User: The target is a (2Fe-2S) ferredoxin domain-containing protein from Zavarzinia.

Target sequence: MAKDTGKALNTGWDDIVLVCAKCERKLKGGFGPSGKKDLSKVLARALDEQGARIGVVETLCLDVCPRGGVTALLASRPGRFSVIREGTPVEDALAALDLDEAQSG

Starting nanobody, numbered sequentially along the chain: EVQLVESGGGLVQTGGSLRLSCTASGSISDFAFMGWYRQVPGTQYELVAGIISDGIIVYEDSVKGRFTISRDNAKNTLYLQMNSLKPEDTGMYYCAGVLTAGASASWGQGTQVTVSS

Every structure and outcome here comes from a structure prediction model, and none is measured.

Is the predicted effect of the binder swaps F33D/D54G/A101L on affinity positive, negative, or null?

Advisor: Strongly negative, and the design cannot be placed reliably on the target. In the start, F33 in CDR1 rests against the target's L18 and A75, while D54 and A101 make little contact. Putting a charge on that nonpolar patch is a plausible cause, but the three swaps are not separated. The start remains the current lead.

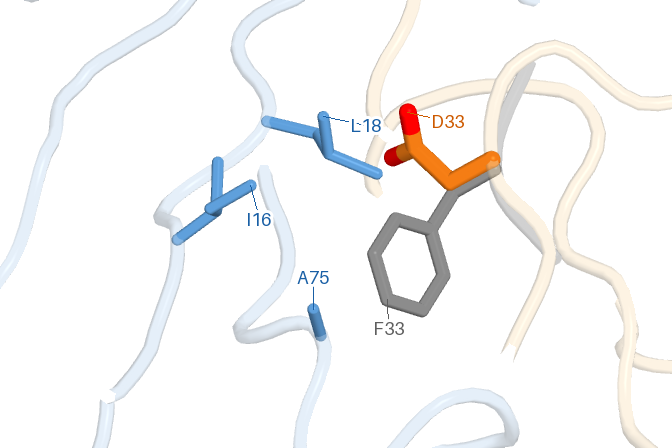
F33D near the target's I16, L18 and A75, with the variant laid onto the earlier pose, the old side chain gray, the new one orange and target residues blue. In every panel, a dashed line is a polar contact in that particular model; the text goes by what most predictions agree on, which may be fewer bonds.

User: True or false: T100M is predicted to weaken binding.

Advisor: False; predicted binding barely shifts. T100 in CDR3 only grazes the target's C61, L62 and D63. The longer methionine reaches target L60, but that contact brings no evident gain, and the swap is dropped.

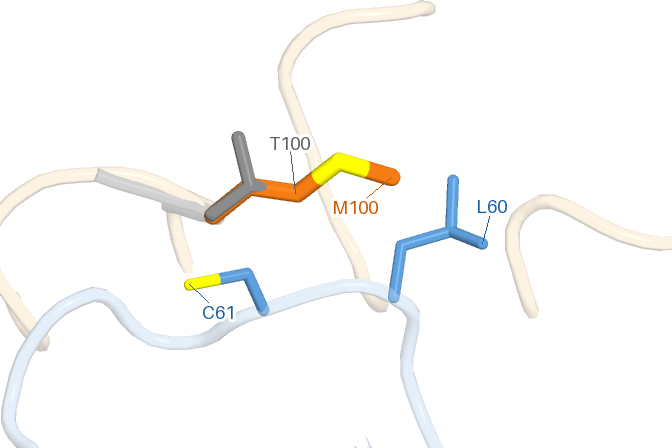
T100M beside the target's L60 and C61.

User: What's the predicted binding outcome of G102D?

Advisor: No meaningful shift, so the lead stands. G102 in CDR3 forms a backbone hydrogen bond with the target's L62. Aspartate loses it, and two nonpolar contacts also go: binder V98 with target F81, and binder A103 with target V64. The contacts don't explain why this costs so little.

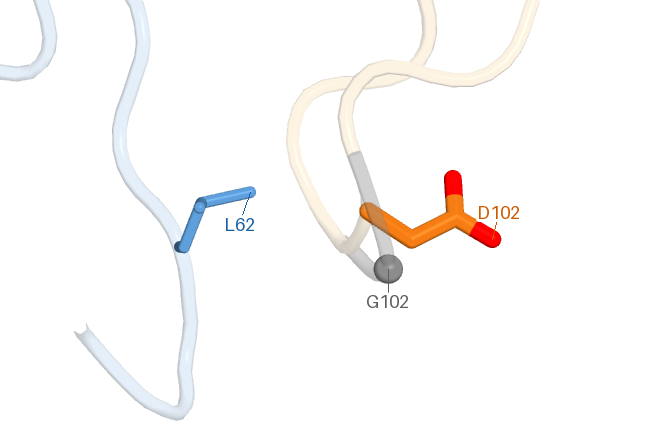
G102D beside the target's L62.

User: Is the V58I/T100I/A101S design expected to bind worse than the current lead?

Advisor: Yes, far worse, with no dependable pose, and it is discarded. V58 in CDR2 sits against the target's W13 and I16, whereas T100 and A101 only skim the target. Disturbing the established contact at 58 may be the problem, though any of the three could contribute.

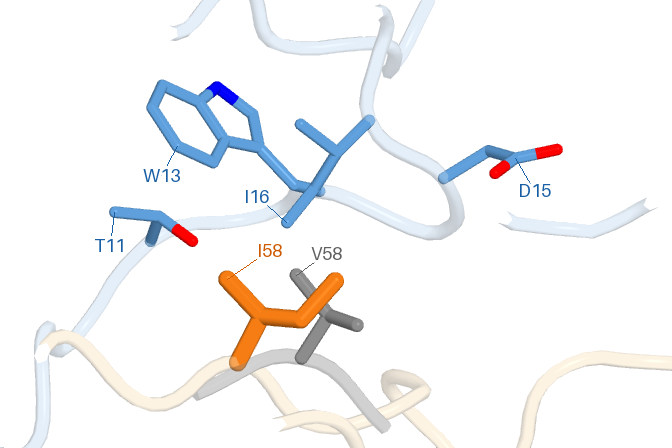
V58I among the target's T11, W13, D15 and I16.

User: Relative to the current lead, would I57V/Y59A/T100Y be expected to raise or lower binding?

Advisor: Raise it, most likely, and this design becomes the current lead. I57 in CDR2 only brushes the target's L9 and T11. V57 nestles against target A8 and makes backbone hydrogen bonds with L9 and T11. Binder position 59 stays marginal, and Y100 reaches target L60. Smaller side chains may let CDR2 lie closer to the target's backbone, but the gain belongs to the three together.

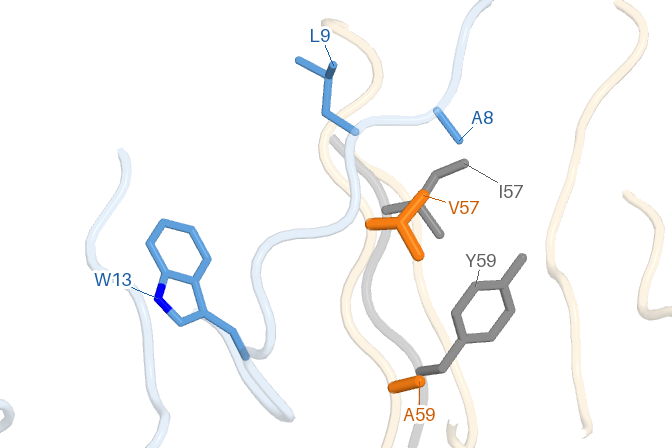
I57V/Y59A near the target's A8, L9 and W13.

User: Is F33Y/V98G/G102N a predicted upgrade over the current lead?

Advisor: No, it's a large downgrade, and no reliable pose emerges. All three swaps alter existing contacts: F33 with the target's L18 and A75, V98 with its L73 and P78, and G102 with its L62 backbone. Glycine at 98 removes a nonpolar side chain altogether, which could contribute. None is kept.

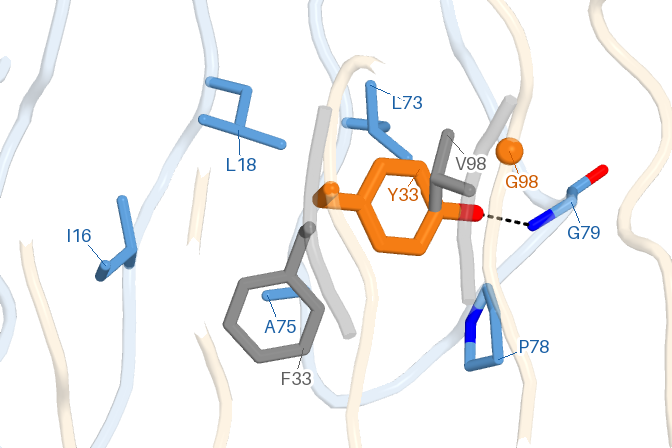
F33Y/V98G near the target's L18, L73, A75 and P78.

User: Is the modelled effect of G102A on affinity positive, negative, or null?

Advisor: Null, so glycine stays. Alanine gives up the backbone hydrogen bond to the target's L62 and keeps only a glancing contact. As with aspartate, the result suggests that this bond alone is dispensable.

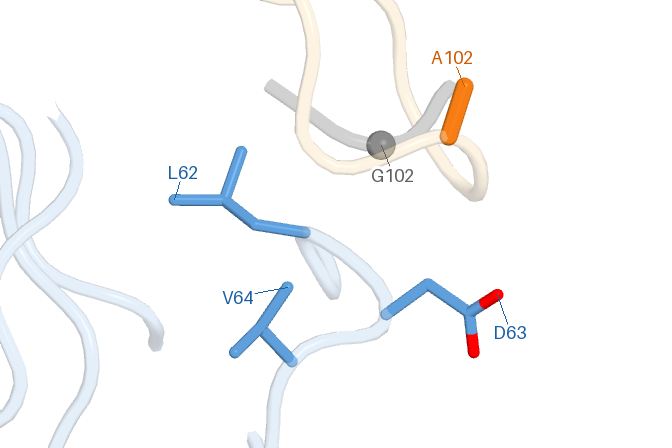
G102A beside the target's L62, D63 and V64.

User: True or false: G55A/Y100F/G102A makes the nanobody a weaker binder in the predictions.

Advisor: False; it comes out about level, and the lead is unchanged. A55 in CDR2 loses glycine's backbone bond to the target's L9, and the ring at 100 moves from target L60 to C61. Binder residues 102 and 103 both lose their backbone bonds to target L62. The contacts leave this tolerance unexplained.

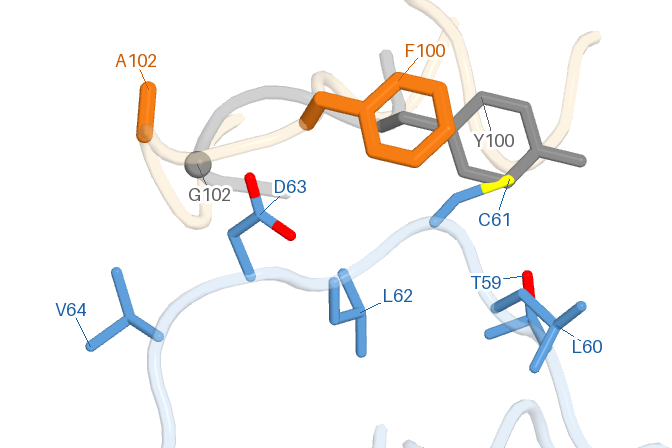
Y100F/G102A along the target's T59 to V64.

User: What's the computed binding outcome of V58M/Y100M/A101Y?

Advisor: No real change, and the swaps are not kept. M58 preserves valine's contacts with the target's W13, D14 and I16. M100 largely lets go of target L60, while Y101 goes from a slight touch to lying against target C61 and bonding to its backbone. Gains and losses may cancel.

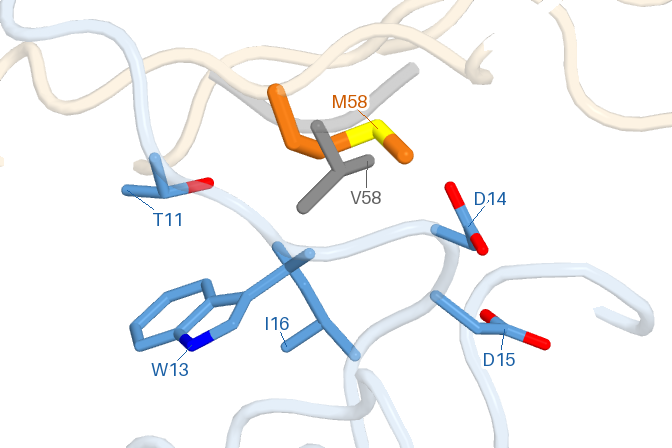
V58M among the target's W13, D14, D15 and I16.

User: Is the I52T design predicted to bind worse than the current lead?

Advisor: No, it's better, and it takes over as the current lead. I52 in CDR2 leans on the target's V57, while the smaller threonine only grazes target I16 and L18. Its neighbors gain, however: binder I56 now meets target V57, and binder V58 reaches target D15. Less bulk at 52 may let the loop settle more closely.

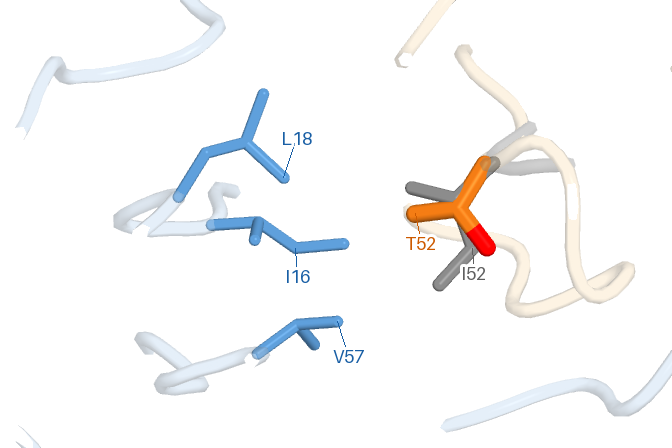
I52T near the target's I16, L18 and V57.

User: Would V58Y be expected to raise or lower binding relative to the current lead?

Advisor: Lower it sharply, most likely, so valine stays. V58 contacts the target's W13, D14, D15 and I16, and tyrosine keeps only W13 and I16. The pose shifts, parting binder I56 from target W13 and V57, and binder L47 from target S76. A rigid ring seems to fit poorly where flexible methionine was accommodated.

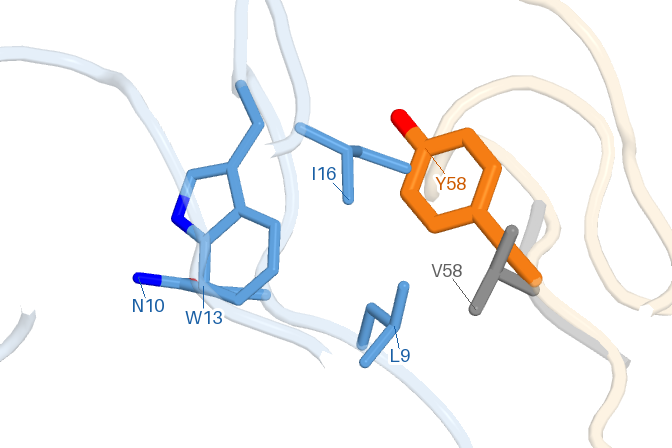
V58Y near the target's L9, N10, W13 and I16, with the old binder laid onto the new pose.

User: Is F33Y/G55E/A105N an upgrade in predicted binding?

Advisor: No, it's a steep downgrade, and it is set aside. Y33 adds the target's L18 to its A75 contact, E55 keeps the backbone bond to target L9, and N105 in CDR3 still rests on target P78. Binder V58 loses target D14, but other contacts appear, so the contacts give no clear explanation. Each swap adds a polar group, which may be costly to bury.

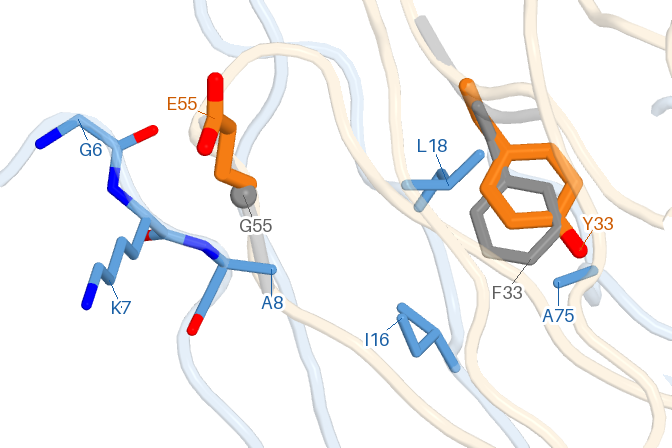
F33Y/G55E near the target's K7, A8, L18 and A75.

User: Is the predicted effect of F33L/V57I/L99D on affinity positive, negative, or null?

Advisor: Negative, and the lead holds. L33 touches the target's L18 as well as A75, but I57 loses valine's contacts with target A8 and L9 and its backbone bonds. D99 gives up a faint contact with target L62, and binder G102 and A103 lose their bonds to that residue. Both CDR2 and CDR3 loosen, so blame cannot be assigned.

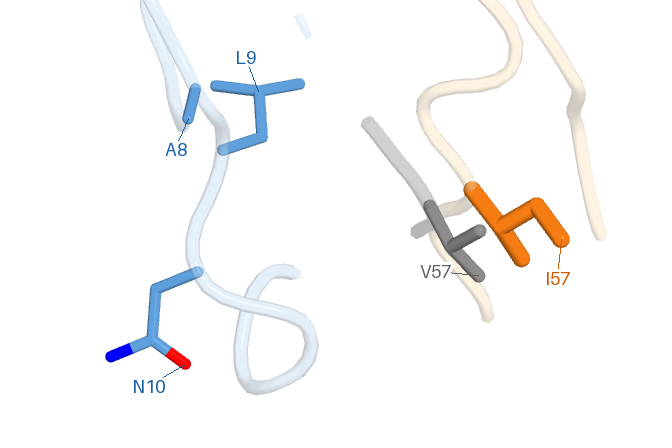
V57I beside the target's A8, L9 and N10.

User: True or false: V58N is predicted to weaken binding.

Advisor: True, it becomes much weaker, and the swap is rejected. Asparagine still meets the target's W13 and I16 and gains a hydrogen bond to the D14 backbone, but loses valine's close fit against D14 and D15. One hydrogen bond apparently does not repay placing a polar amide beside those two hydrophobic residues.

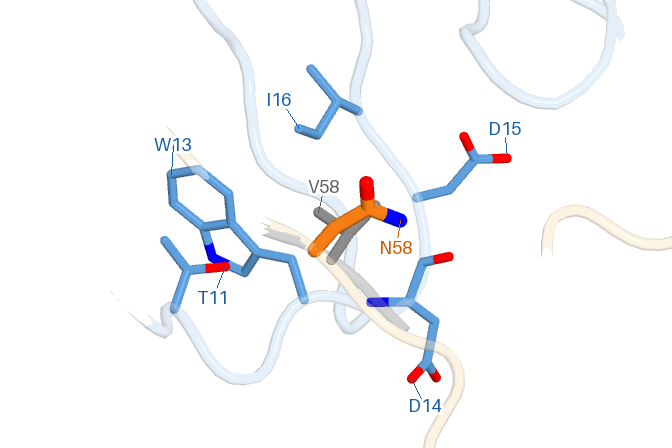
V58N among the target's W13, D14, D15 and I16.

User: What's the expected binding outcome of F33W?

Advisor: A reduction, so phenylalanine stays. In the current lead F33 lies against the target's A75, and tryptophan extends to I16 and L18 as well. Meanwhile framework K64 of the binder loses its hydrogen bond to the backbone of target G12. The larger ring may nudge the binder out of place despite touching more.

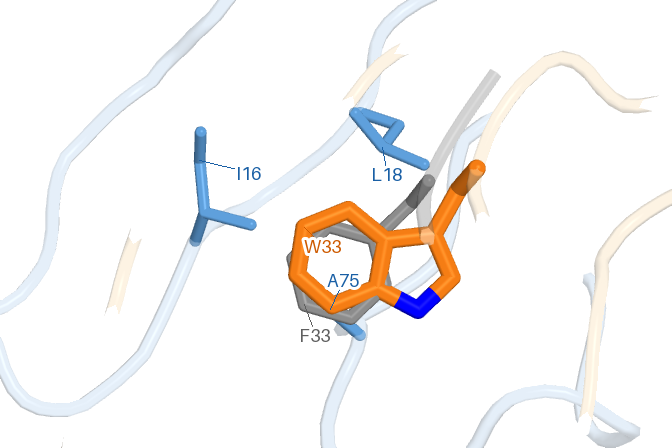
F33W against the target's I16, L18 and A75.

User: Is the A32L/V58I/Y100L design worse than the current lead in predicted binding?

Advisor: Yes, much worse, and it is not carried forward. L32 in CDR1 firms up a slight contact with the target's L62, and I58 keeps all of valine's partners. L100 loses target L60, and binder G102 and A103 each lose a contact with target L62. Both designs containing I58 fare badly, but both also change position 100, so the cause is unresolved.

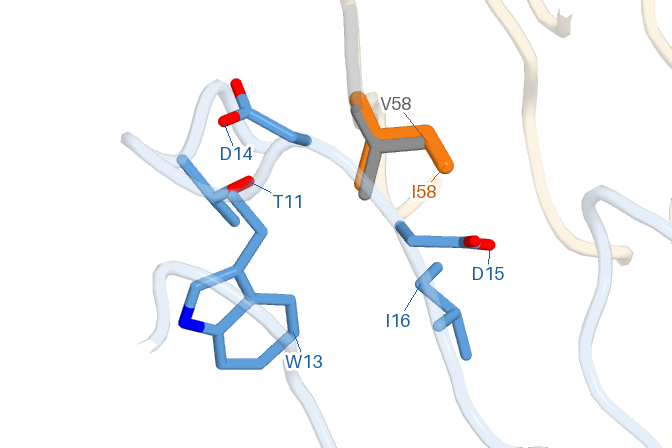
V58I beside the target's W13, D14, D15 and I16.

User: Relative to the current lead, would Y100H/A101R/A103F be expected to raise or lower binding?

Advisor: Raise it, most likely, making this the current lead. H100 keeps the contact with the target's L60 and adds hydrogen bonds to the L60 and L62 backbone. R101 turns a marginal position into a salt bridge with target D63. A103 touched target L62 and F81, whereas F103 trades the L62 contacts for a largely nonpolar pocket formed by C20, T59, C61, V64, T71, L73 and F81. All three look well matched, though none is tested alone.

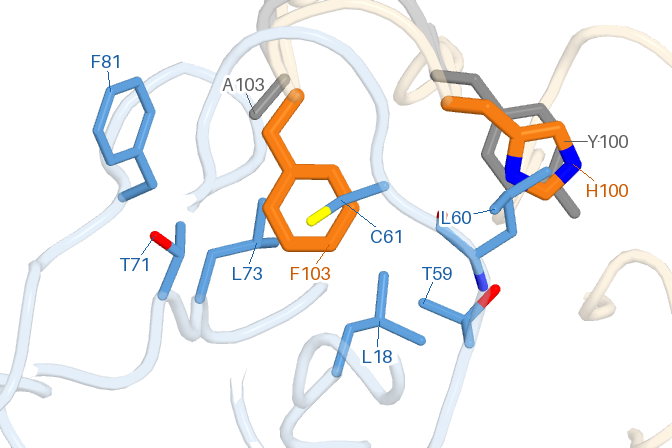
A103F/Y100H among the target's T59, L60, C61, T71, L73 and F81.

User: Is I51D/G102Y/F103L a predicted upgrade over the current lead?

Advisor: No, it's a major downgrade, and the lead is retained. L103 keeps only the target's V64 and F81 from that pocket. Y102 loses the backbone bond to target L62, D51 in CDR2 loses a faint touch on target A8, and binder R101 loses its salt bridge. An underfilled pocket is a reasonable suspect, but the other swaps may share the blame.

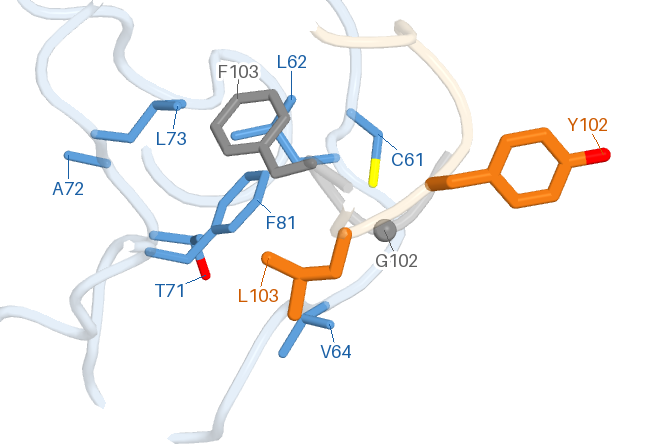
F103L/G102Y among the target's C61, L62, V64, T71, L73 and F81.

User: Is the computed effect of V57T on affinity positive, negative, or null?

Advisor: Null, and valine stays. Threonine has a similar shape but only brushes the target's L9, losing the A8 contact and the backbone bonds to L9 and T11. The contacts don't account for the tie, which cautions against treating those bonds as essential.

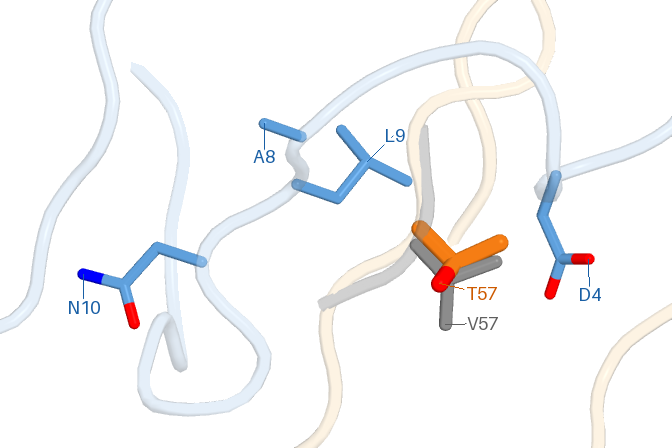
V57T beside the target's A8, L9 and N10.

User: Which design is best overall, and what does this target want from a binder?

Advisor: The best carries I52T/I57V/Y59A/T100H/A101R/A103F. It is predicted to bind far better than the start, with a confidently modelled interface.

Final sequence: EVQLVESGGGLVQTGGSLRLSCTASGSISDFAFMGWYRQVPGTQYELVAGITSDGIVVAEDSVKGRFTISRDNAKNTLYLQMNSLKPEDTGMYYCAGVLHRGFSASWGQGTQVTVSS

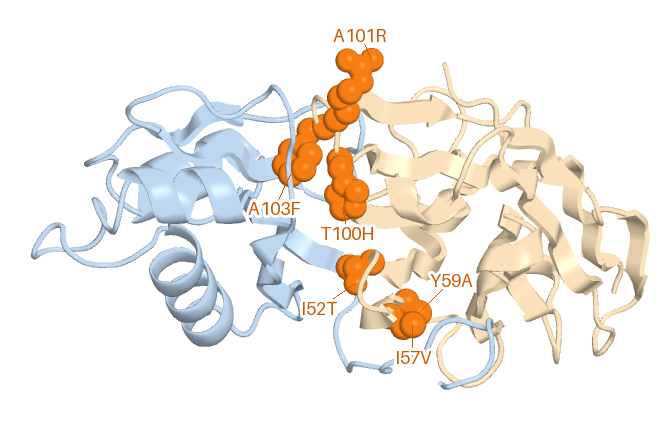
The final complex, with the target pale blue, the binder pale orange and side chains that differ from the start as orange spheres.

In CDR3, the predictions favor an aromatic ring at 103 filling the pocket around the target's L73 and F81, a hydrogen-bonding histidine at 100 by target L60, and a positive residue at 101 facing target D63. These are supported as a set. Position 102 tolerates alanine or aspartate in earlier leads.

In CDR2, they favor compact side chains: threonine at 52, valine or threonine at 57, and alanine at 59, the last seen only in combination. Position 58 prefers valine against the target's W13 to I16, with methionine tolerated in one combined design.

In CDR1, phenylalanine at 33 suits the target's L18 and A75, and every design replacing it fares worse. Binder Y37, L47, V98, A105 and W107 cover the target's A75 to P78 region, though they are tested little or not at all.

The predictions argue against tyrosine or asparagine at 58 and tryptophan at 33 and, less directly, against polar groups at 33 or a smaller side chain at 103. They also warn against judging a swap by added contacts alone, since fit appears to matter more than reach.